The surface this binder covers is mostly loops, in which glycines mix with aromatic and positively charged residues. It belongs to a bacterial site-specific DNA-methyltransferase (adenine-specific).

Target sequence: MAKSLSPLRYPGGKSKIYEKVRNLIVANGYEGRTYVEPFAGGFGIGISLLCEGVVKAAILNDYDSHIYHFWYSVLNDTDNLLRLISDTPITIEERERQKLNYRDTDADTLSDGFATLFLNRVNFSGVIKGGPIGGLAQTGTYKVDCRFNKADISSKIETIAKLKSKIKLYNKDAGYLIKMNLMKMKARMFLNIDPPYVIKGSQLYTNFFTEGDHLNLQRVIVKHLDAEFPWIITYDDCLLVRDLYRRFHMEEYGITHNVGGSLQGKEIVITNLPIDRFKW

Starting minibinder, 64 residues in three helices: MTRKDVEEGIEGFTRDWKIYAVEEAIEEFEEPLEYGKKLSEHMKKAIRASIKTLKKILKELEAQ

Modelled complex:
Amino acid sequence: MAKSLSPLRYPGGKSKIYEKVRNLIVANGYEGRTYVEPFAGGFGIGISLLCEGVVKAAILNDYDSHIYHFWYSVLNDTDNLLRLISDTPITIEERERQKLNYRDTDADTLSDGFATLFLNRVNFSGVIKGGPIGGLAQTGTYKVDCRFNKADISSKIETIAKLKSKIKLYNKDAGYLIKMNLMKMKARMFLNIDPPYVIKGSQLYTNFFTEGDHLNLQRVIVKHLDAEFPWIITYDDCLLVRDLYRRFHMEEYGITHNVGGSLQGKEIVITNLPIDRFKW
Amino acid sequence: MTRKDVEEGIEGFTRDWKIYAVEEAIEEFEEPLEYGKKLSEHMKKAIRASIKTLKKILKELEAQ
Repeated sequence: MAKSLSPLRYPGGKSKIYEKVRNLIVANGYEGRTYVEPFAGGFGIGISLLCEGVVKAAILNDYDSHIYHFWYSVLNDTDNLLRLISDTPITIEERERQKLNYRDTDADTLSDGFATLFLNRVNFSGVIKGGPIGGLAQTGTYKVDCRFNKADISSKIETIAKLKSKIKLYNKDAGYLIKMNLMKMKARMFLNIDPPYVIKGSQLYTNFFTEGDHLNLQRVIVKHLDAEFPWIITYDDCLLVRDLYRRFHMEEYGITHNVGGSLQGKEIVITNLPIDRFKW
Repeated sequence: MTRKDVEEGIEGFTRDWKIYAVEEAIEEFEEPLEYGKKLSEHMKKAIRASIKTLKKILKELEAQ
């Protein structure tokens, strides 16, 4: 199986659960439903479900306007985005220019979207505020361009652009999306809800979700979604999440890790499906 | 990939973010080895050396 169909490097193992999500959809007969990711990020699972024909439509939402501008450009400004990919040198000097574009609140959609892709591909582990792959001196084997394969990225973008009619893209708070957009639609849905990890002390504001934000999300899900649509939620295992969702079925599952044996938090999946309908 | 390269890549992060980023980098280096791609022995050794450096840094971060 090809790894990720997403042009973004999206750390956090989201593509690693693709088979679990697909199998859950098929086993429950959800193929005809609209697939919804309120915290889509790299869109890897949704893109794969569409490409394999498992679902016929997807709603992808991200609060981060940079992520939204990237996906908007993929779907609505495809040829110009591909030209930027083709023509832009992948260098430390260009990375400095793209950091300025990313920070420029007046940048147009395409410029911000391309800067987002660029930094995702040239930064350590795909973290937007990270340093460059290969360090500043660029003297080693793995240089700043080693994760920026222009032909591969362009091919993925072209494939996704052909799915435009099946994708509805939003740039909203997830709770707002649920209350004000999803509840007004006539479509039957299946929701894969993957809120961001809690990251303490980080200066990565746009990826930061407070304890209050997690509580508010839980309230919206329980009030609006629980009686209407099947959903799953994935989180890193912590006491806050276990308490917020204690009334729902939840399962621990292992994070695929290297042979290093590092101490690692387990992931949990939470669902409103009956136990006998849920195999993870 | 050298220790200096990794340290520059994660500079300024919290401990938990450093751990996250290093774990993801390990995964990115392990993928070529897991899929049976035709890699020269030289390339395999370079990949394993990078993984070894990353794992050492990860253990140090986890011990803090």

All structures and outcomes here are computed rather than measured, so real binding may differ. Each candidate is built on the best design so far, called the reference, and compared with it.

Could p.Glu24Tyr, in the binder's second helix, boost affinity for the target?

Prediction: Yes, it likely boosts binding greatly. The glutamate lies against target Pro11 and hydrogen-bonds to the Gly12 backbone. Tyrosine keeps the proline contact, adds packing against target Arg9 and Ser125, and bonds to the Tyr10 backbone instead. Its broad ring probably fills the space between these loops better. This candidate becomes the reference.

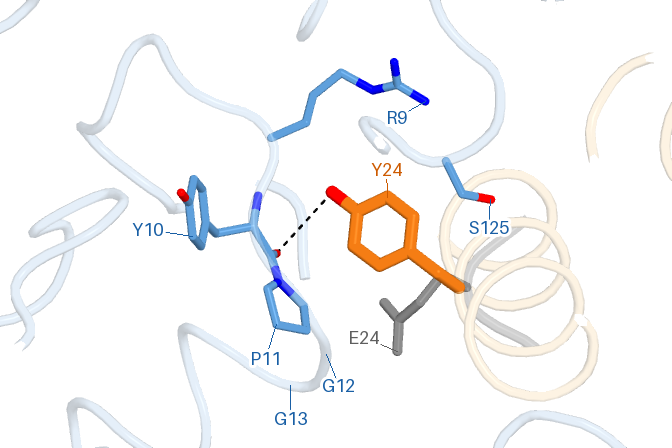
Binder p.Glu24Tyr, old side chain gray and new orange, with target residues including Arg9, Tyr10, Pro11 and Ser125 in blue. Only one of the repeated predictions is pictured each time, with dashes for its possible hydrogen bonds; the text counts only contacts that most of the models share.

Does combining p.Glu11Gly and p.Ala21Tyr improve binding?

Prediction: No, a large regression. Binder loop position 11 makes no lasting contact either way. In helix 2, Ala21 rests on target Phe124, whereas tyrosine meets Pro11, Ser125 and Val127. The ring may crowd a close fit, or glycine may loosen the binder's loop.

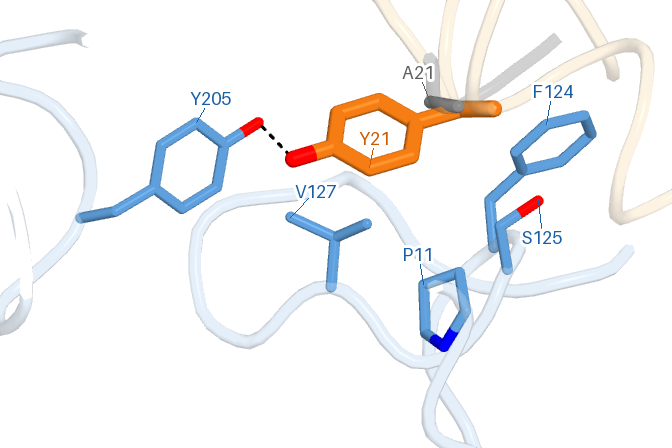
Binder p.Ala21Tyr with target Pro11, Phe124, Ser125 and Val127.

Would the binder bind better or worse after p.Ile26Arg?

Prediction: Neither, it should be similar. This helix 2 isoleucine has no stable target partner, and arginine only grazes target His257, suggesting a peripheral position. The reference stays.

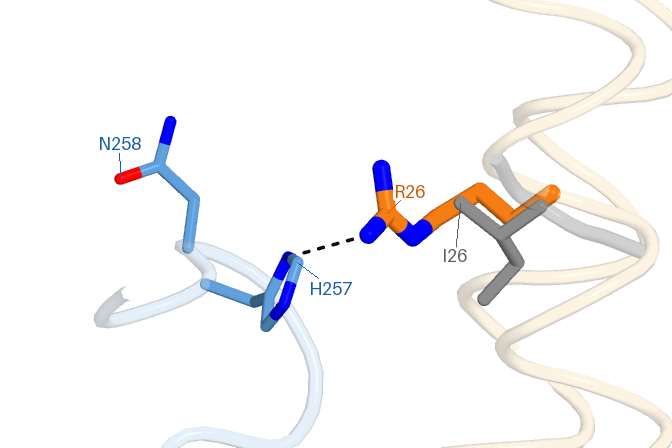
Binder p.Ile26Arg with target His257 and Asn258.

Would p.Val22Ala, p.Phe29Met and p.Leu54Phe compromise the binder's hold?

Prediction: Yes, likely severely. In helix 2, position 22 still skims target Phe124, but methionine only brushes target Tyr142, where Phe29 sits firmly. In helix 3, Phe54 presses on target Phe124, while binder Ala25 loses that contact. Lost aromatic packing and new crowding are both plausible causes.

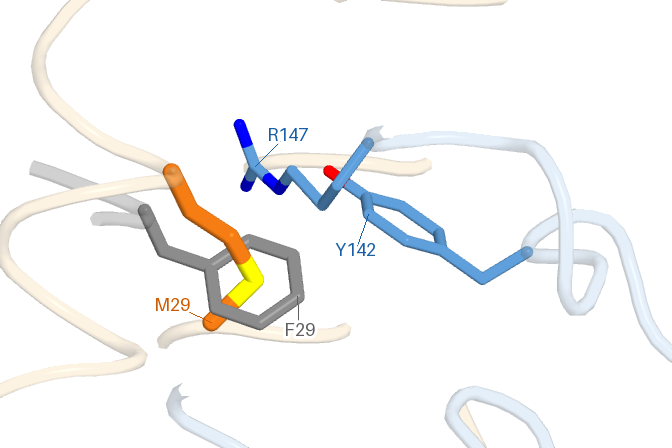
Binder p.Phe29Met with target Tyr142 and Arg147.

If p.Ile10Val and p.Asp16Ala were the only differences from the reference, would binding remain the same?

Prediction: Yes, about the same. Valine preserves helix 1's nonpolar contact with target Phe124. In helix 2, position 16 trades a glancing touch on target Ile199 for contact with Gln203. Neither substitution is kept.

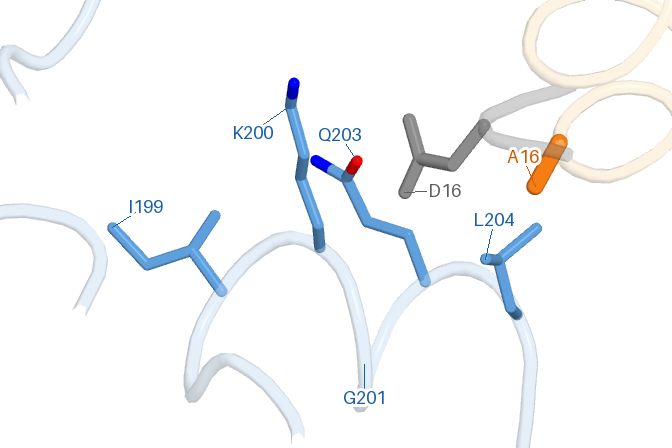
Binder p.Asp16Ala with target Ile199 and Gln203.

Could p.Trp17Glu, p.Glu31Asp and p.Gly36Asp strengthen binding?

Prediction: Yes, they likely do. Trp17, in helix 2, touches target Ser202 and hydrogen-bonds to the Gly201 backbone. Glutamate instead forms a salt bridge with target Lys129, bonds to Gln203 and leans on Leu204. Binder Phe13 and Tyr20 gain packing nearby, while Asp31 and Asp36 have no steady target partners. The charge pair is a plausible explanation, though it is not tested alone. All three substitutions enter the reference.

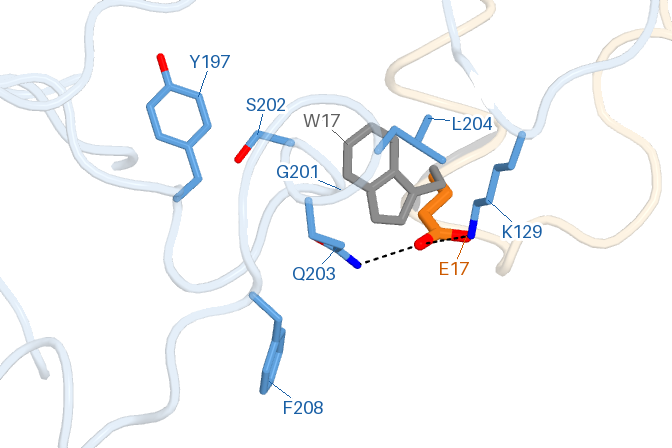
Binder p.Trp17Glu with target Lys129, Gly201, Ser202, Gln203 and Leu204.

Is the candidate with p.Phe13Tyr, p.Glu23Lys and p.Glu28Lys an improvement?

Prediction: No, a large regression. The binder cannot be placed reliably, so only the old contacts offer clues. Its loop residue Phe13 nestles against target Val127, Lys129, Gly130 and Leu204. In helix 2, Glu23 has no regular target contact, but Glu28 pairs with target Arg9 and Arg147, which would probably repel a lysine.

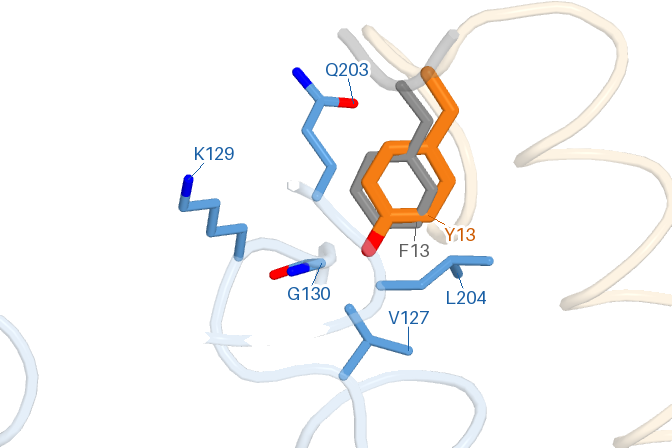
Binder p.Phe13Tyr with target Val127, Lys129, Gly130 and Leu204.

Would binding be better or worse after p.Val6Tyr, p.Ser50Met and p.Lys55Met?

Prediction: Much worse, apparently. In helix 3, Met50 firms up a faint contact with target Tyr142, and position 55 stays against target Val259. In helix 1, position 6 still meets target Phe124, but binder Glu8 loses its packing on target Gly135 and Leu136. The bulkier tyrosine may nudge that helix, although the contacts do not settle the cause.

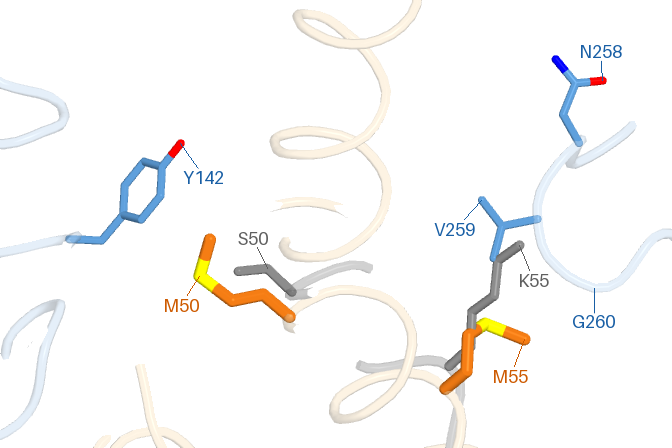
Binder p.Lys55Met and p.Ser50Met with target Tyr142 and Val259.

Would p.Glu8Tyr, p.Ala21Tyr and p.Glu28Tyr loosen the binder's hold?

Prediction: Yes, probably by a lot. No dependable bound arrangement emerges. In the reference, Glu8 hydrogen-bonds to the target's Leu136 backbone, Ala21 fits against target Phe124, and Glu28 bridges two target arginines. Bulky, neutral rings could disrupt both the fit and the charge pairing.

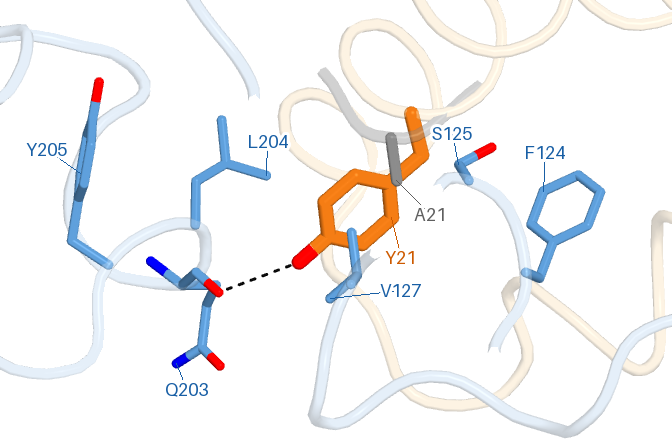
Binder p.Ala21Tyr with target Phe124, Ser125 and Val127.

If only p.Phe13His, p.Glu17Leu and p.Glu28Trp were introduced, would binding remain the same?

Prediction: No, it would decrease sharply. The binder's placement becomes too uncertain to read new contacts. Leucine and tryptophan cannot reproduce the glutamates' salt bridges to target Lys129, Arg9 and Arg147, and histidine is more polar than the well-packed phenylalanine. Any of these changes could contribute.

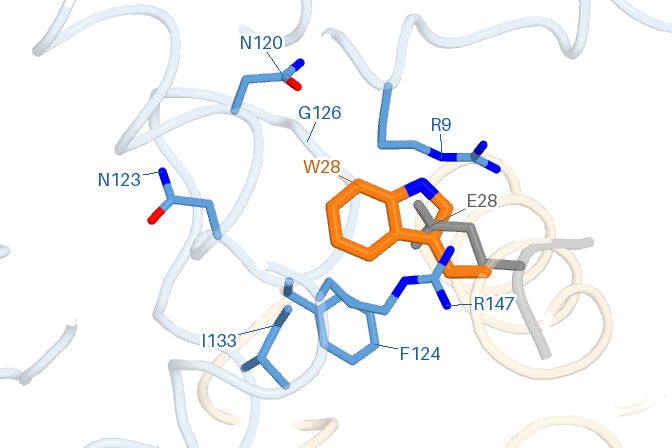
Binder p.Glu28Trp with target Arg9, Phe124 and Arg147.

Could p.Tyr20Gln, p.Tyr24Met and p.Ala46Ile boost affinity?

Prediction: No, binding likely stays level. Binder Tyr20 spans target Pro11, Tyr197, Gly201, Ser202 and Tyr205, whereas glutamine rests on Leu204. Binder Met24 keeps tyrosine's packing partners without its hydrogen bond, hinting that packing matters more there. In helix 3, Ile46 gains purchase on target Thr141 and Tyr142, perhaps offsetting losses. The reference is unchanged.

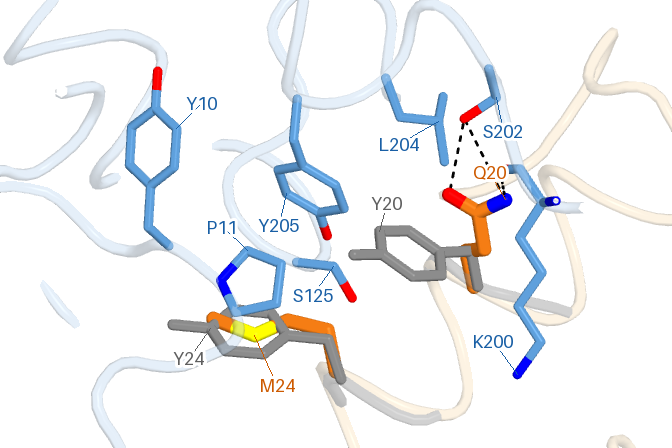
Binder p.Tyr24Met and p.Tyr20Gln with target Tyr10, Pro11, Leu204 and Tyr205.

Do p.Gly9Leu, p.Tyr24Phe and p.Ile26Leu together improve binding?

Prediction: No, a major regression. Gly9 in helix 1 shares a backbone-to-backbone hydrogen bond with target Gly131. Leucine replaces it with packing on Gly131 and Phe124, and neighbouring contacts rearrange. Binder Phe24 keeps the ring contacts but loses the hydrogen bond, and Leu26 stays out of steady contact. Since the Met24 candidate tolerates losing that bond, bulk at position 9 is the likelier cause.

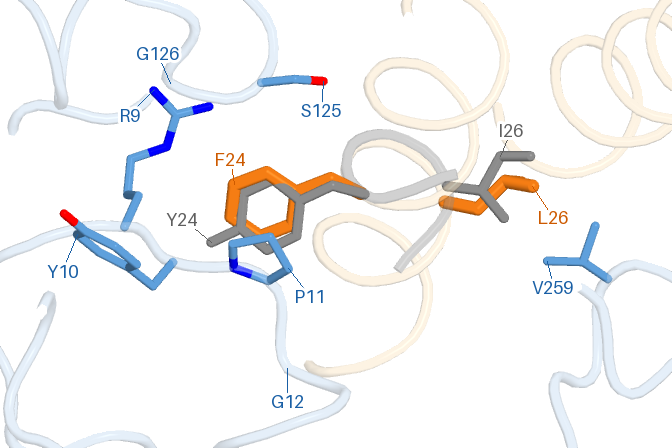
Binder p.Tyr24Phe and p.Ile26Leu with target Arg9, Tyr10, Pro11 and Ser125.

Would the binder bind better or worse after p.Pro32Asp and p.Ile47Ala?

Prediction: Better. Binder Pro32 lacks a stable target contact, while aspartate forms a salt bridge with target Arg147. Removing proline may also ease helix 2. In helix 3, position 47 keeps its backbone hydrogen bond to target Tyr142, and binder Met43 now settles against target Thr141 and Tyr142. Either substitution may be responsible, and both join the reference.

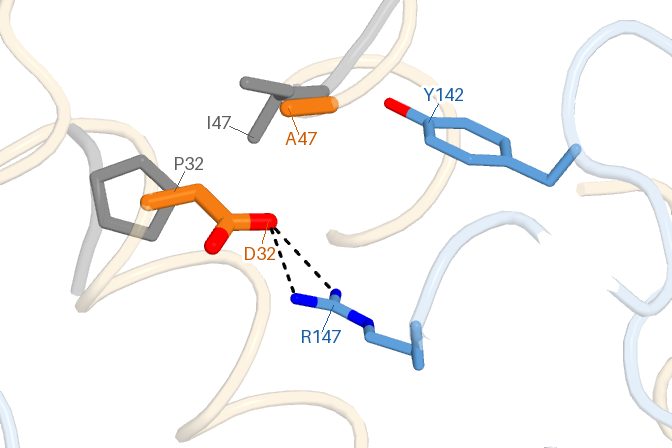
Binder p.Ile47Ala and p.Pro32Asp with target Tyr142 and Arg147.

Would p.Ile10Trp, p.Ala21Tyr and p.Asp32Tyr compromise the hold on the target?

Prediction: Yes, likely badly. Binder position 10 loses target Phe124, and Tyr32 exchanges the Arg147 salt bridge for contacts with target Tyr142 and the Cys146 backbone. Binder Tyr21 bonds to the target's Gly131 backbone, while the binder shifts and its Gly9 loses that partner. Every candidate with Tyr21 fares far worse, suggesting limited room, though it never appears alone.

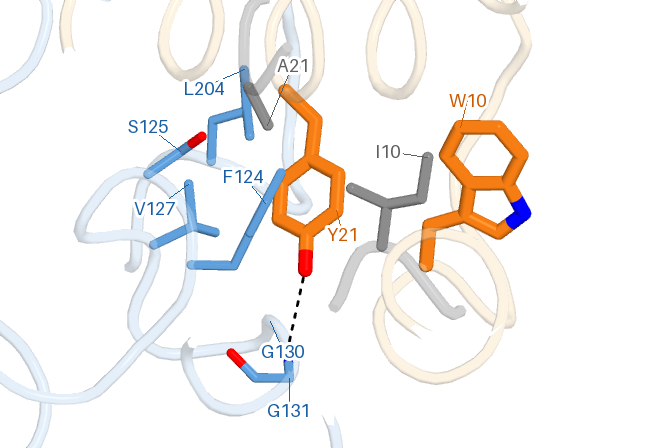
Binder p.Ala21Tyr and p.Ile10Trp with target Phe124, Val127, Gly130 and Gly131.

The best design, predicted to bind far better than the start, carries p.Trp17Glu, p.Glu24Tyr, p.Glu31Asp, p.Pro32Asp, p.Gly36Asp and p.Ile47Ala.

Final sequence: MTRKDVEEGIEGFTRDEKIYAVEYAIEEFEDDLEYDKKLSEHMKKAARASIKTLKKILKELEAQ

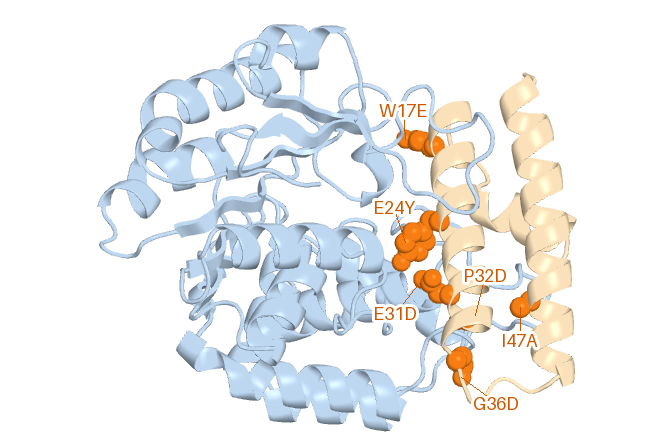
The final complex, target pale blue and binder pale orange, with side chains that differ from the start as orange spheres.

Against this target, the predictions favor nonpolar packing supported by acidic side chains. Binder Val6, Ile10, Ala21 and Ala25 gather around target Phe124, binder Phe13 covers target Val127 and Leu204, and binder Phe29 and Met43 meet target Tyr142. Position 24 suits a large, uncharged side chain against target Arg9, Pro11 and Ser125, with tyrosine the only gain traced to a single substitution. Acidic residues are favored at binder position 17, facing target Lys129, at 28, facing Arg9 and Arg147, and at 32, facing Arg147.

The cautions rest on combined substitutions and are less certain. The predictions favor keeping binder Gly9 and Ala21 small, retaining Phe29 and the negative charge at 28, and avoiding large rings at binder positions 6, 10 and 54, where they may crowd target Phe124.